Engineer: The target is ribosome-binding factor A from Bacteroidota.

Target sequence: MYTKRQNKVSRMLQKEMALIFQSSGLSIRKEIMITVSLVRVSPDLSIAKVYLSIFAVGLEPLSSAAMEIKETALKEVNRHTIELRKKLAARVRNQLKAVPQIKFFLDDSIDYDENIENLINLK

Starting minibinder: MSKELKRRFEEAMSALVNAIYALNGILAESEELAKEIRKARKDLEMVLYKVKKLEEKAEALSQ

Backbone model:
Amino acid sequence: MYTKRQNKVSRMLQKEMALIFQSSGLSIRKEIMITVSLVRVSPDLSIAKVYLSIFAVGLEPLSSAAMEIKETALKEVNRHTIELRKKLAARVRNQLKAVPQIKFFLDDSIDYDENIENLINLK
Amino acid sequence: MSKELKRRFEEAMSALVNAIYALNGILAESEELAKEIRKARKDLEMVLYKVKKLEEKAEALSQ
């Protein structure tokens, strides 16, 4: 369970990142659709994990070919992290004192990341 | 495949893309609800894939 402030900031960043992807042409290109599934902001609001849904329209979901396309698209998004964070900062400058660092992930990893943390804590 | 049939497939796929985007615009109040919305979005992606395969099948039959 996240704090009310974490949830409010996460919802704001989810909305603004979605608009940035749409306006930058990253949302749909070469039959690939990229959407923002979820944003998780750290308790101190310094890091935002942006989970992306990446869909290759012509490929069977969950196939090895679809996963390769998703990973390639994620690499492309990560190459634009500085630019994307700059656009985010311009959109939320009046609402946040500091814009968090941005890290992009496939939304396929949401449950996996939680399971890994749980396994580490078993010791 | 006829020009009209191809247009109908494109309209169906566009509607599915729009529905996927509309789900992305729902700002869930909890992470649990956000995960359920994600599951619904994934189902729509599967349907979109199936419609695309139907379009390909219709195109092949017109040859």
């Amino acid at each position: 369970m996240y704090t009310k402030r974490q949830n409010k900031v996460s919802r704001m960043l989810q909305k603004e990142m979605a608009l940035i992807f749409q306006s930058s042409g990253l949302s749909i290109r070469k039959e690939i659709m990229i959407t923002v599934s979820l944003v998780r902001v750290s308790p101190d609001l310094s890091i935002a994990k942006v989970y992306l849904s990446i869909f290759a329209v012509g490929l069977e979901p969950l196939s090895s070919a679809a996963m390769e396309i998703k990973e390639t698209a994620l690499k492309e998004v990560n190459r634009h992290t500085i630019e994307l964070r700059k656009k985010l900062a311009a959109r939320v400058r009046n609402q946040l004192k500091a814009v968090p660092q941005i890290k992009f992930f496939l939304d396929d990893s949401i449950d996996y990341d939680e399971n890994i943390e749980n396994l580490i804590n078993l010791k | 495949m006829s020009k009209e049939l191809k247009r109908r497939f494109e309209e169906a796929m566009s509607a599915l893309v729009n529905a996927i985007y509309a789900l992305n615009g729902i700002l869930a109040e909890s992470e649990e609800l956000a995960k359920e919305i994600r599951k619904a979005r994934k189902d729509l992606e599967m349907v979109l894939y199936k419609v695309k395969k139907l379009e390909e099948k219709a195109e092949a039959l017109s040859q």

Analyst: All structures and binding effects here are computed predictions, not measurements.

Engineer: Does p.Val17Thr in the binder improve binding to the target?

Analyst: No, it is predicted to be roughly neutral. Threonine is about the size of valine, and either one in helix 1 rests against target Met33. The starting sequence remains the working design.

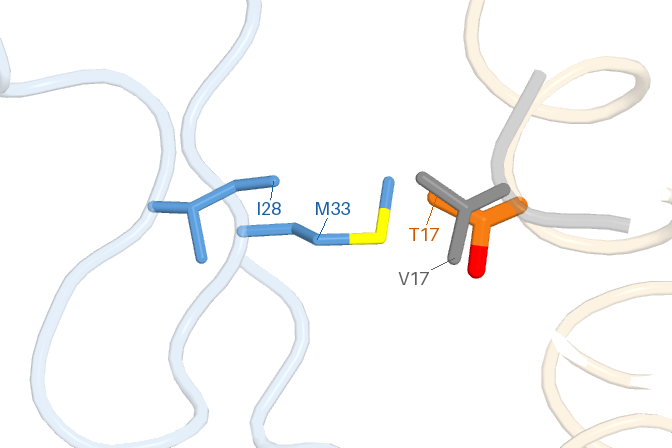
The p.Val17Thr site near target Ile28 and Met33, with the old side chain gray, the new one orange and target residues blue. These views use one predicted model apiece and draw its polar contacts as dashes; the text counts only contacts that most of the models share.

Engineer: Is p.Asn24Asp with p.Glu45Lys expected to enhance or reduce affinity?

Analyst: It is expected to reduce it. Originally, Asn24 in helix 1 touches target Thr35, while Glu45 in helix 2 hydrogen-bonds to target Ser53 and lies against Phe55. The mutant has no reliable placement on the target, so neither charge change can be singled out. Both are dropped.

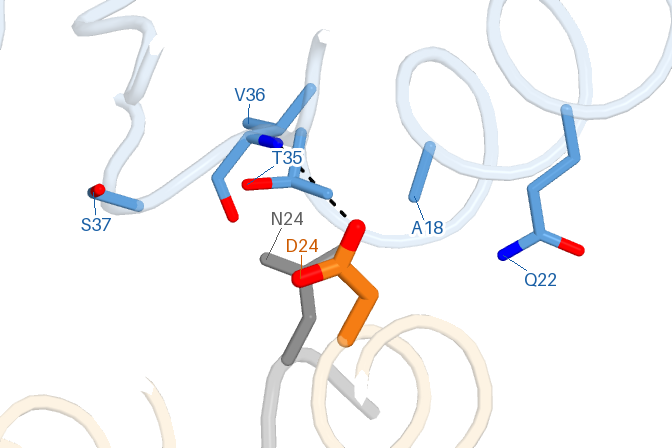
The p.Asn24Asp site with target Ala18, Gln22, Thr35, Val36 and Ser37.

Engineer: Does p.Glu45Asn with p.Met46Trp bring about stronger binding than the working design's?

Analyst: No, predicted binding weakens. These helix 2 mutations shorten and neutralize the side chain meeting target Ser53 and Phe55, and put a bulky ring where methionine meets target Pro61. No dependable complex emerges to show which matters, and neither is kept.

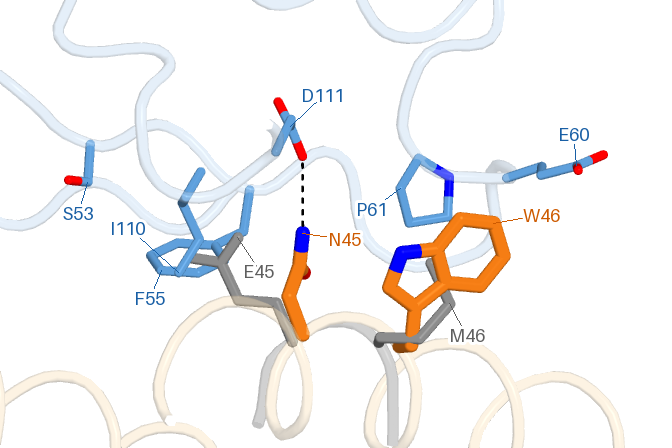
The p.Glu45Asn and p.Met46Trp sites with target residues including Ser53, Phe55 and Pro61.

Engineer: What is the expected outcome of p.Gly25Ile?

Analyst: Binding is likely improved. Gly25 in helix 1 makes no lasting target contact, whereas isoleucine reaches Leu19 on a target helix. That hydrophobic contact, perhaps helped by a steadier helix without glycine, seems to outweigh lost packing of binder Glu31 on target Leu38 and binder Arg38 on target Asp107. This mutant becomes the working design.

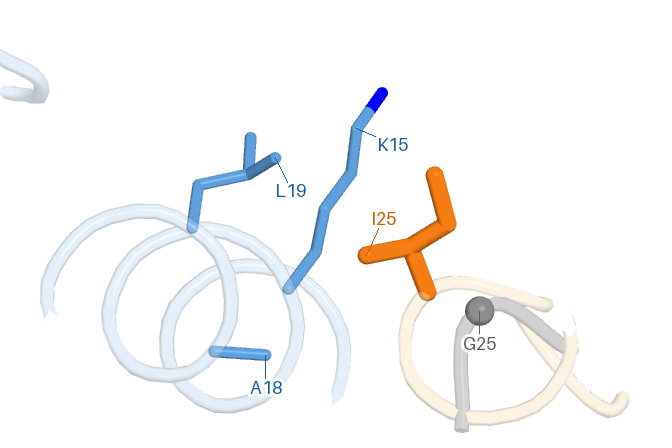
The p.Gly25Ile site with target Lys15, Ala18 and Leu19.

Engineer: Does p.Arg38His favour or disfavour binding?

Analyst: It is predicted to disfavour it. Arg38 in helix 2 lies against target Ser37 and hydrogen-bonds to its backbone. Histidine only grazes target Ser37, Asp107 and Tyr112, and binder Arg41 also loses its hydrogen bond to that serine. Histidine probably lacks the reach, and arginine stays.

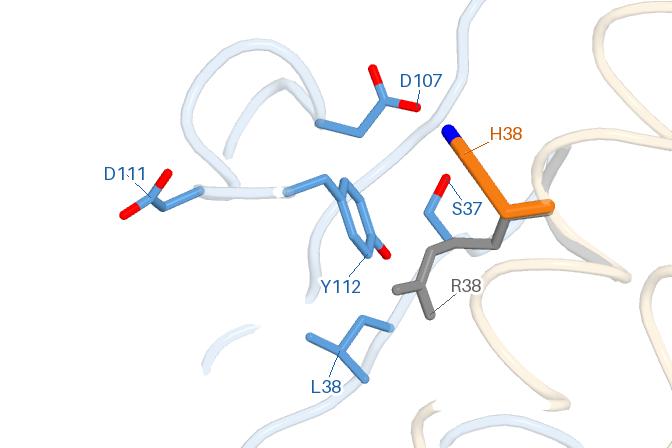
The p.Arg38His site with target residues including Ser37, Asp107 and Tyr112.

Engineer: Does p.Glu45His improve binding?

Analyst: No, it makes predicted binding worse. In the working design, Glu45 leans on target Phe55. Histidine keeps that contact and adds target Met33, so the contacts do not explain the decline. Glutamate stays.

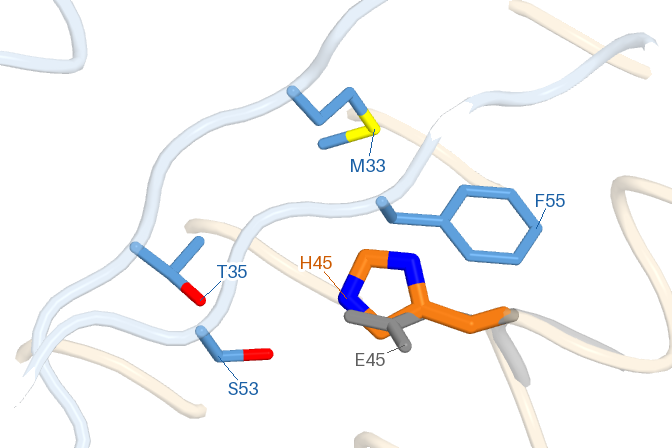
The p.Glu45His site with target Met33, Thr35, Ser53 and Phe55.

Engineer: Is p.Ala28Asp with p.Arg38Lys expected to enhance or reduce affinity?

Analyst: It is expected to reduce it sharply. Ala28 in helix 1 only brushes target Arg11, and binder Arg38 bonds to the backbone of target Ser37. The mutant cannot be placed with confidence. Aspartate may fit poorly, or lysine may fail to reproduce arginine's hydrogen bonding, but the effects cannot be separated. Neither is kept.

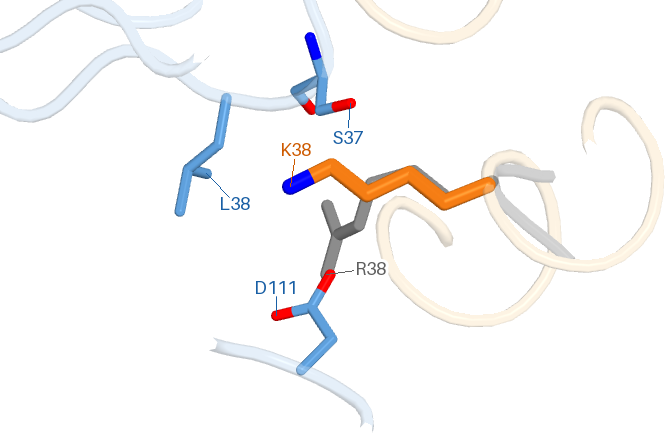
The p.Arg38Lys site, overlaid on the earlier design's pose, with target Ser37, Leu38 and Asp111.

Engineer: Does p.Glu45Lys alone bring about stronger binding?

Analyst: No, modelled binding weakens. Lysine retains glutamate's contact with target Phe55 and adds hydrogen bonds to target Thr35 and Ser53, but binder Arg41 loses its bond to target Ser37. A positive charge may sit badly near the binder's own Arg41 and Lys42. Together with the histidine result, this suggests the acid is useful here, and it stays.

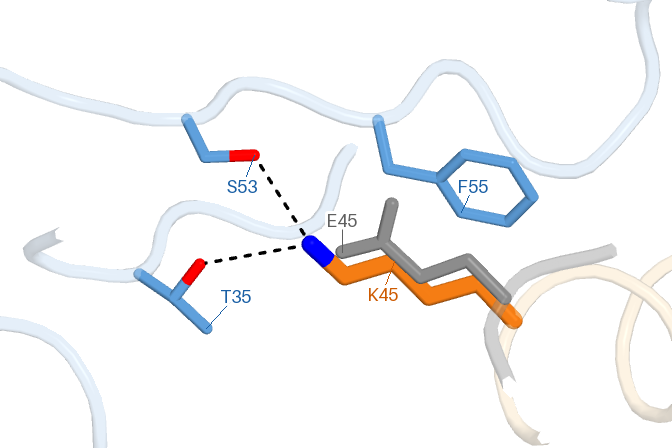
The p.Glu45Lys site with target Thr35, Ser53 and Phe55.

Engineer: How is p.Asn24Asp alone expected to compare with the working design?

Analyst: Binding is likely comparable. Like asparagine, aspartate touches target Thr35 and hydrogen-bonds to the backbone of target Val36. It adds packing against target Ala18 and Val36, and the backbone of binder Tyr21 bonds to target Gln22, without evident benefit. Asn24 stays.

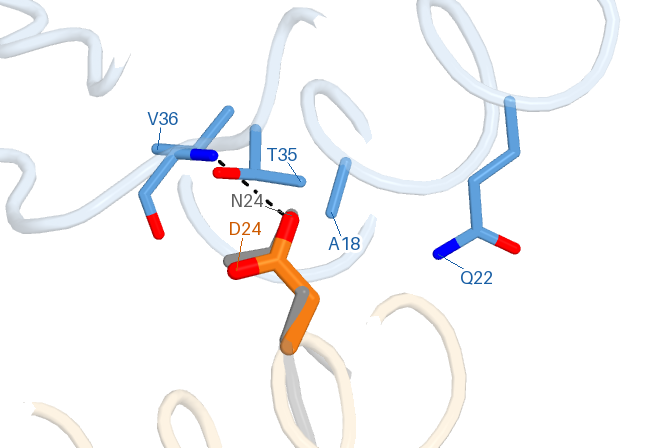
The p.Asn24Asp site with target Ala18, Gln22, Thr35 and Val36.

Engineer: Does p.Tyr21Ser favour or disfavour binding?

Analyst: It strongly disfavours binding in the prediction. Tyr21 in helix 1 spreads across target Gln22, Met33 and Thr35, spanning a helix and a strand. With serine, no trustworthy bound arrangement appears, plausibly because so small a side chain cannot cover that surface. Tyrosine is retained.

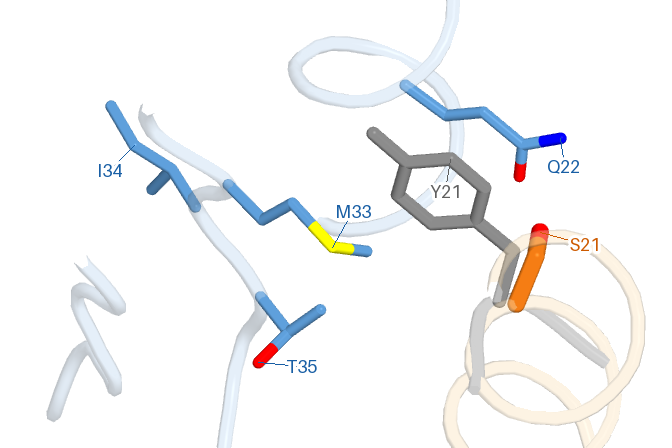
The p.Tyr21Ser site, overlaid on the earlier design's pose, with target Gln22, Met33, Ile34 and Thr35.

Engineer: Does p.Ile25Gln improve binding?

Analyst: No, it makes predicted binding far worse. Packing against target Leu19 gives way to a hydrogen bond with target Gln22, and the binder shifts. Binder Lys42 gains a salt bridge to target Asp108, but binder Val17 leaves target Met33 and binder Asn24 loses its bond to the target Val36 backbone. New polar contacts apparently cannot replace the hydrophobic fit, so Ile25 stays.

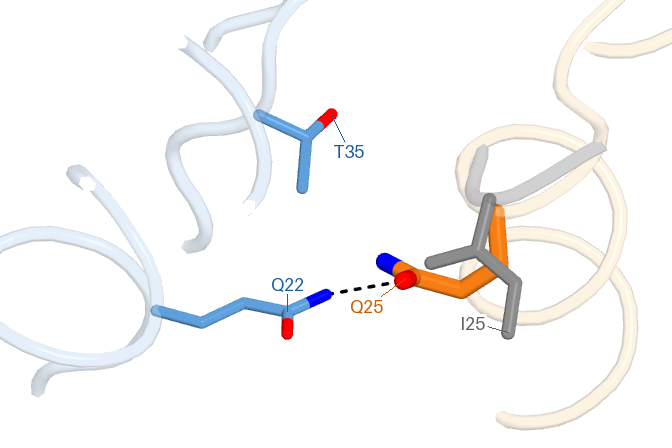
The p.Ile25Gln site, with the old binder overlaid on the new pose, near target Gln22 and Thr35.

Engineer: Is p.Val17Thr with p.Val47Thr expected to enhance or reduce affinity?

Analyst: It is expected to enhance it. Position 17 still touches target Met33, and position 47 in helix 2 has no persistent target contact before or after. Binder Arg41 gains packing against target Ser37, but the contacts offer little explanation. Thr17 alone was neutral in an earlier background and Thr47 is untested alone, so the credit goes to the pair. Both enter the working design.

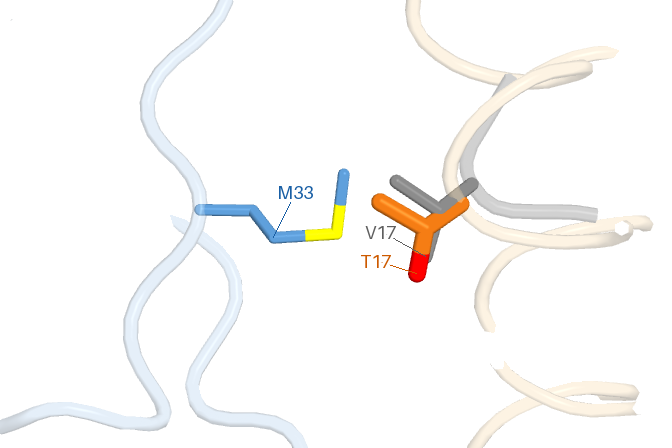
The p.Val17Thr site with target Met33.

Engineer: Does p.Ile25Phe with p.Arg41Ile bring about stronger binding?

Analyst: No, computed binding weakens greatly. Phenylalanine keeps isoleucine's contacts with target Ala18 and Leu19 and adds Gln22. In helix 2, Arg41 hydrogen-bonds to target Thr35, Ser37 and the Val36 backbone and forms a salt bridge with target Asp107, whereas Ile41 makes no stable contact. Binder Leu27 and Ala28 also lose packing. The ring may be too bulky, or Ile41 may leave a gap. Both mutations are discarded.

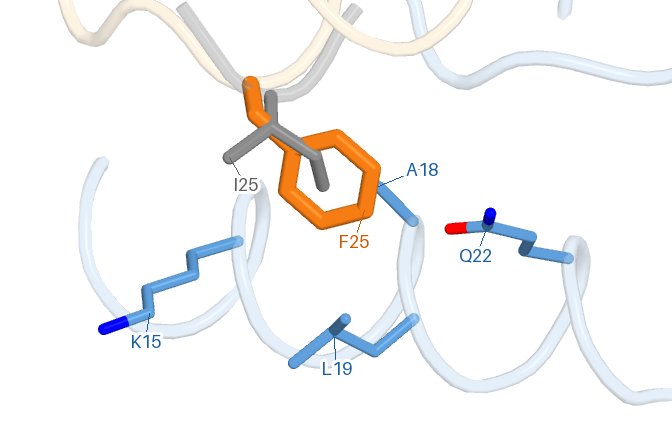
The p.Ile25Phe site with target Lys15, Ala18, Leu19 and Gln22.

Engineer: What is the expected outcome of p.Thr17Val with p.Glu45Lys?

Analyst: Binding is likely much impaired. Valine keeps the contact with target Met33, and lysine again touches target Phe55 while adding bonds to Thr35 and Ser53. Helix 1 contacts rearrange, with binder Ile25 losing target Ala18 and binder Ala28 losing target Gln14. Lys45 was unfavourable alone and plausibly contributes, though the reversion may too. Neither is kept.

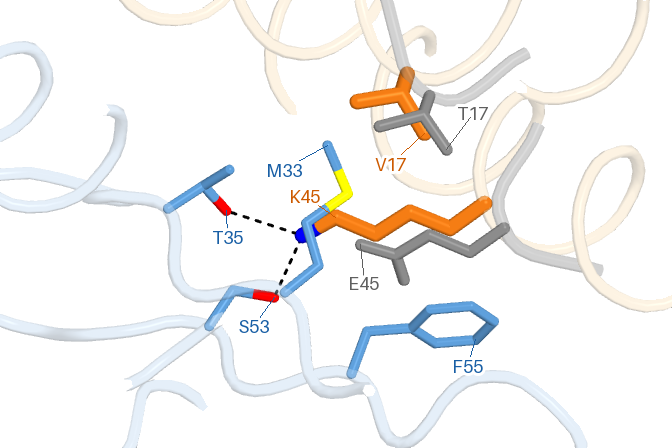
The p.Thr17Val and p.Glu45Lys sites with target Met33, Thr35, Ser53 and Phe55.

Engineer: Does p.Arg41Met favour or disfavour binding?

Analyst: It is predicted to favour it. Methionine gives up arginine's hydrogen bonds and salt bridge, keeping only the packing against target Thr35. Meanwhile, binder Asn24 gains packing on target Val36, binder Ile25 reaches target Lys15, and binder Lys42 hydrogen-bonds to target Ser53. A flexible, unbranched nonpolar chain may cover this strand without the cost of burying a charge, reaching where isoleucine does not. Met41 joins the working design.

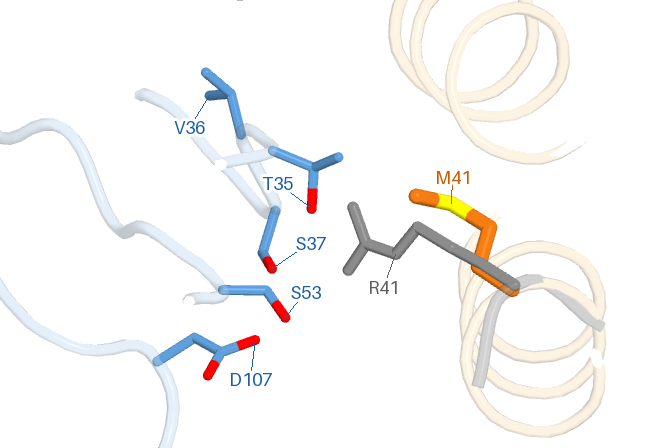
The p.Arg41Met site with target Thr35, Val36, Ser37, Ser53 and Asp107.

Engineer: Does p.Tyr21Leu with p.Tyr49Gly improve binding?

Analyst: No, the prediction is roughly neutral. Leu21 keeps target Gln22 and trades target Met33 and Thr35 for Ile28. Tyr49 in helix 2 lies along the target loop from Gly58 to Pro61, whereas glycine only skims target Phe55 and Gly58. New contacts may compensate, as binder Thr17 meets target Ile28 and binder Lys53 forms a salt bridge with target Glu60. Both tyrosines stay.

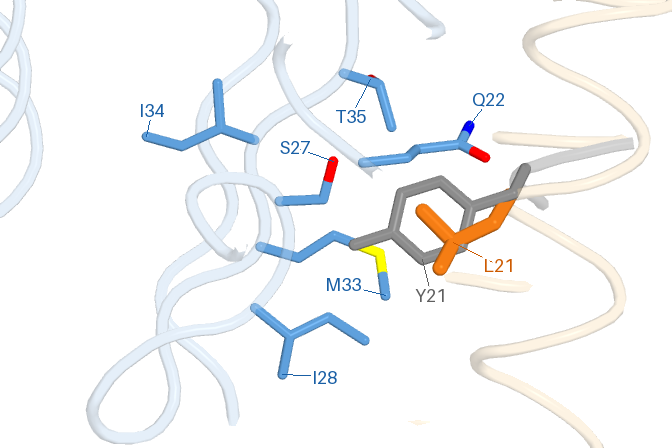
The p.Tyr21Leu site with target residues including Gln22, Ile28, Met33 and Thr35.

Engineer: Is p.Ala28Asp with p.Lys53Tyr expected to enhance or reduce affinity?

Analyst: A large reduction is expected. Binder Ala28 now nestles against target Gln14 and Lys15, and Lys53 in helix 2 hydrogen-bonds to the backbone of target Gly58. The mutant's position on the target is uncertain. Both mutants containing Asp28 fare very poorly, which suggests a poor fit despite the nearby positive charges, but neither isolates it. The pair is dropped.

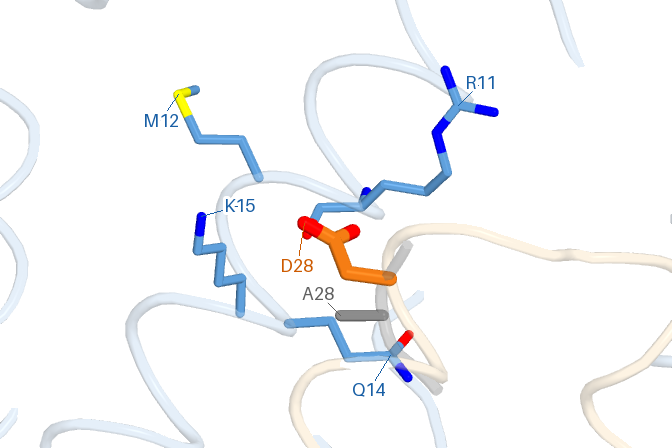
The p.Ala28Asp site, overlaid on the earlier design's pose, with target Arg11, Met12, Gln14 and Lys15.

Engineer: Which design is best overall?

Analyst: The one carrying p.Val17Thr, p.Gly25Ile, p.Arg41Met and p.Val47Thr. Its interface is confidently modelled, and it is predicted to bind far better than the start.

Final sequence: MSKELKRRFEEAMSALTNAIYALNIILAESEELAKEIRKAMKDLEMTLYKVKKLEEKAEALSQ

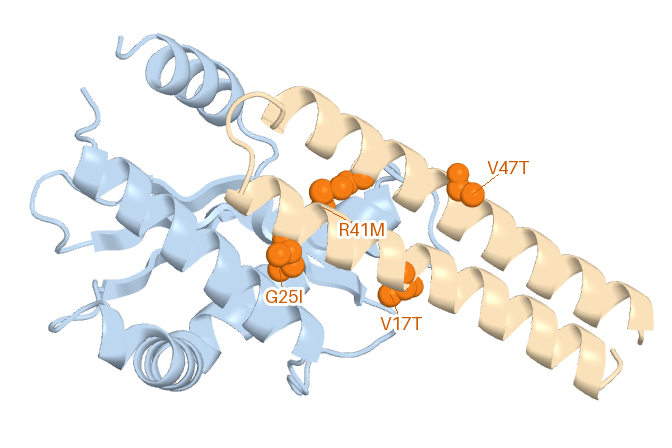
The whole final complex, with the target pale blue, the binder pale orange and side chains that differ from the start as orange spheres.

Engineer: What does this target want from a binder?

Analyst: On binder helix 1, the predictions favour hydrophobic isoleucine at 25 against target Lys15, Ala18 and Leu19, and a substantial side chain at 21 beside target Gln22. Position 24 can be asparagine or aspartate, bonding to the target Val36 backbone, and 17 can be valine or threonine against target Met33, with threonines at 17 and 47 favoured together. Small Ala28 fits against target Gln14 and Lys15, while binder Glu29 and Glu31, never varied, pair with target Lys15 and Arg11.

On helix 2, they favour arginine at 38 reaching the target Ser37 backbone, methionine at 41 over target Thr35, and glutamate at 45 beside target Phe55. Binder Tyr49 covers the target's Gly58 to Pro61 loop, though its loss is tolerated alongside Leu21.

They disfavour serine at 21, glutamine at 25, histidine at 38, histidine or lysine at 45 and, less certainly, aspartate at 28. Extra hydrogen bonds are an unreliable guide here, since both single mutations that improve predicted binding place a nonpolar side chain against the target.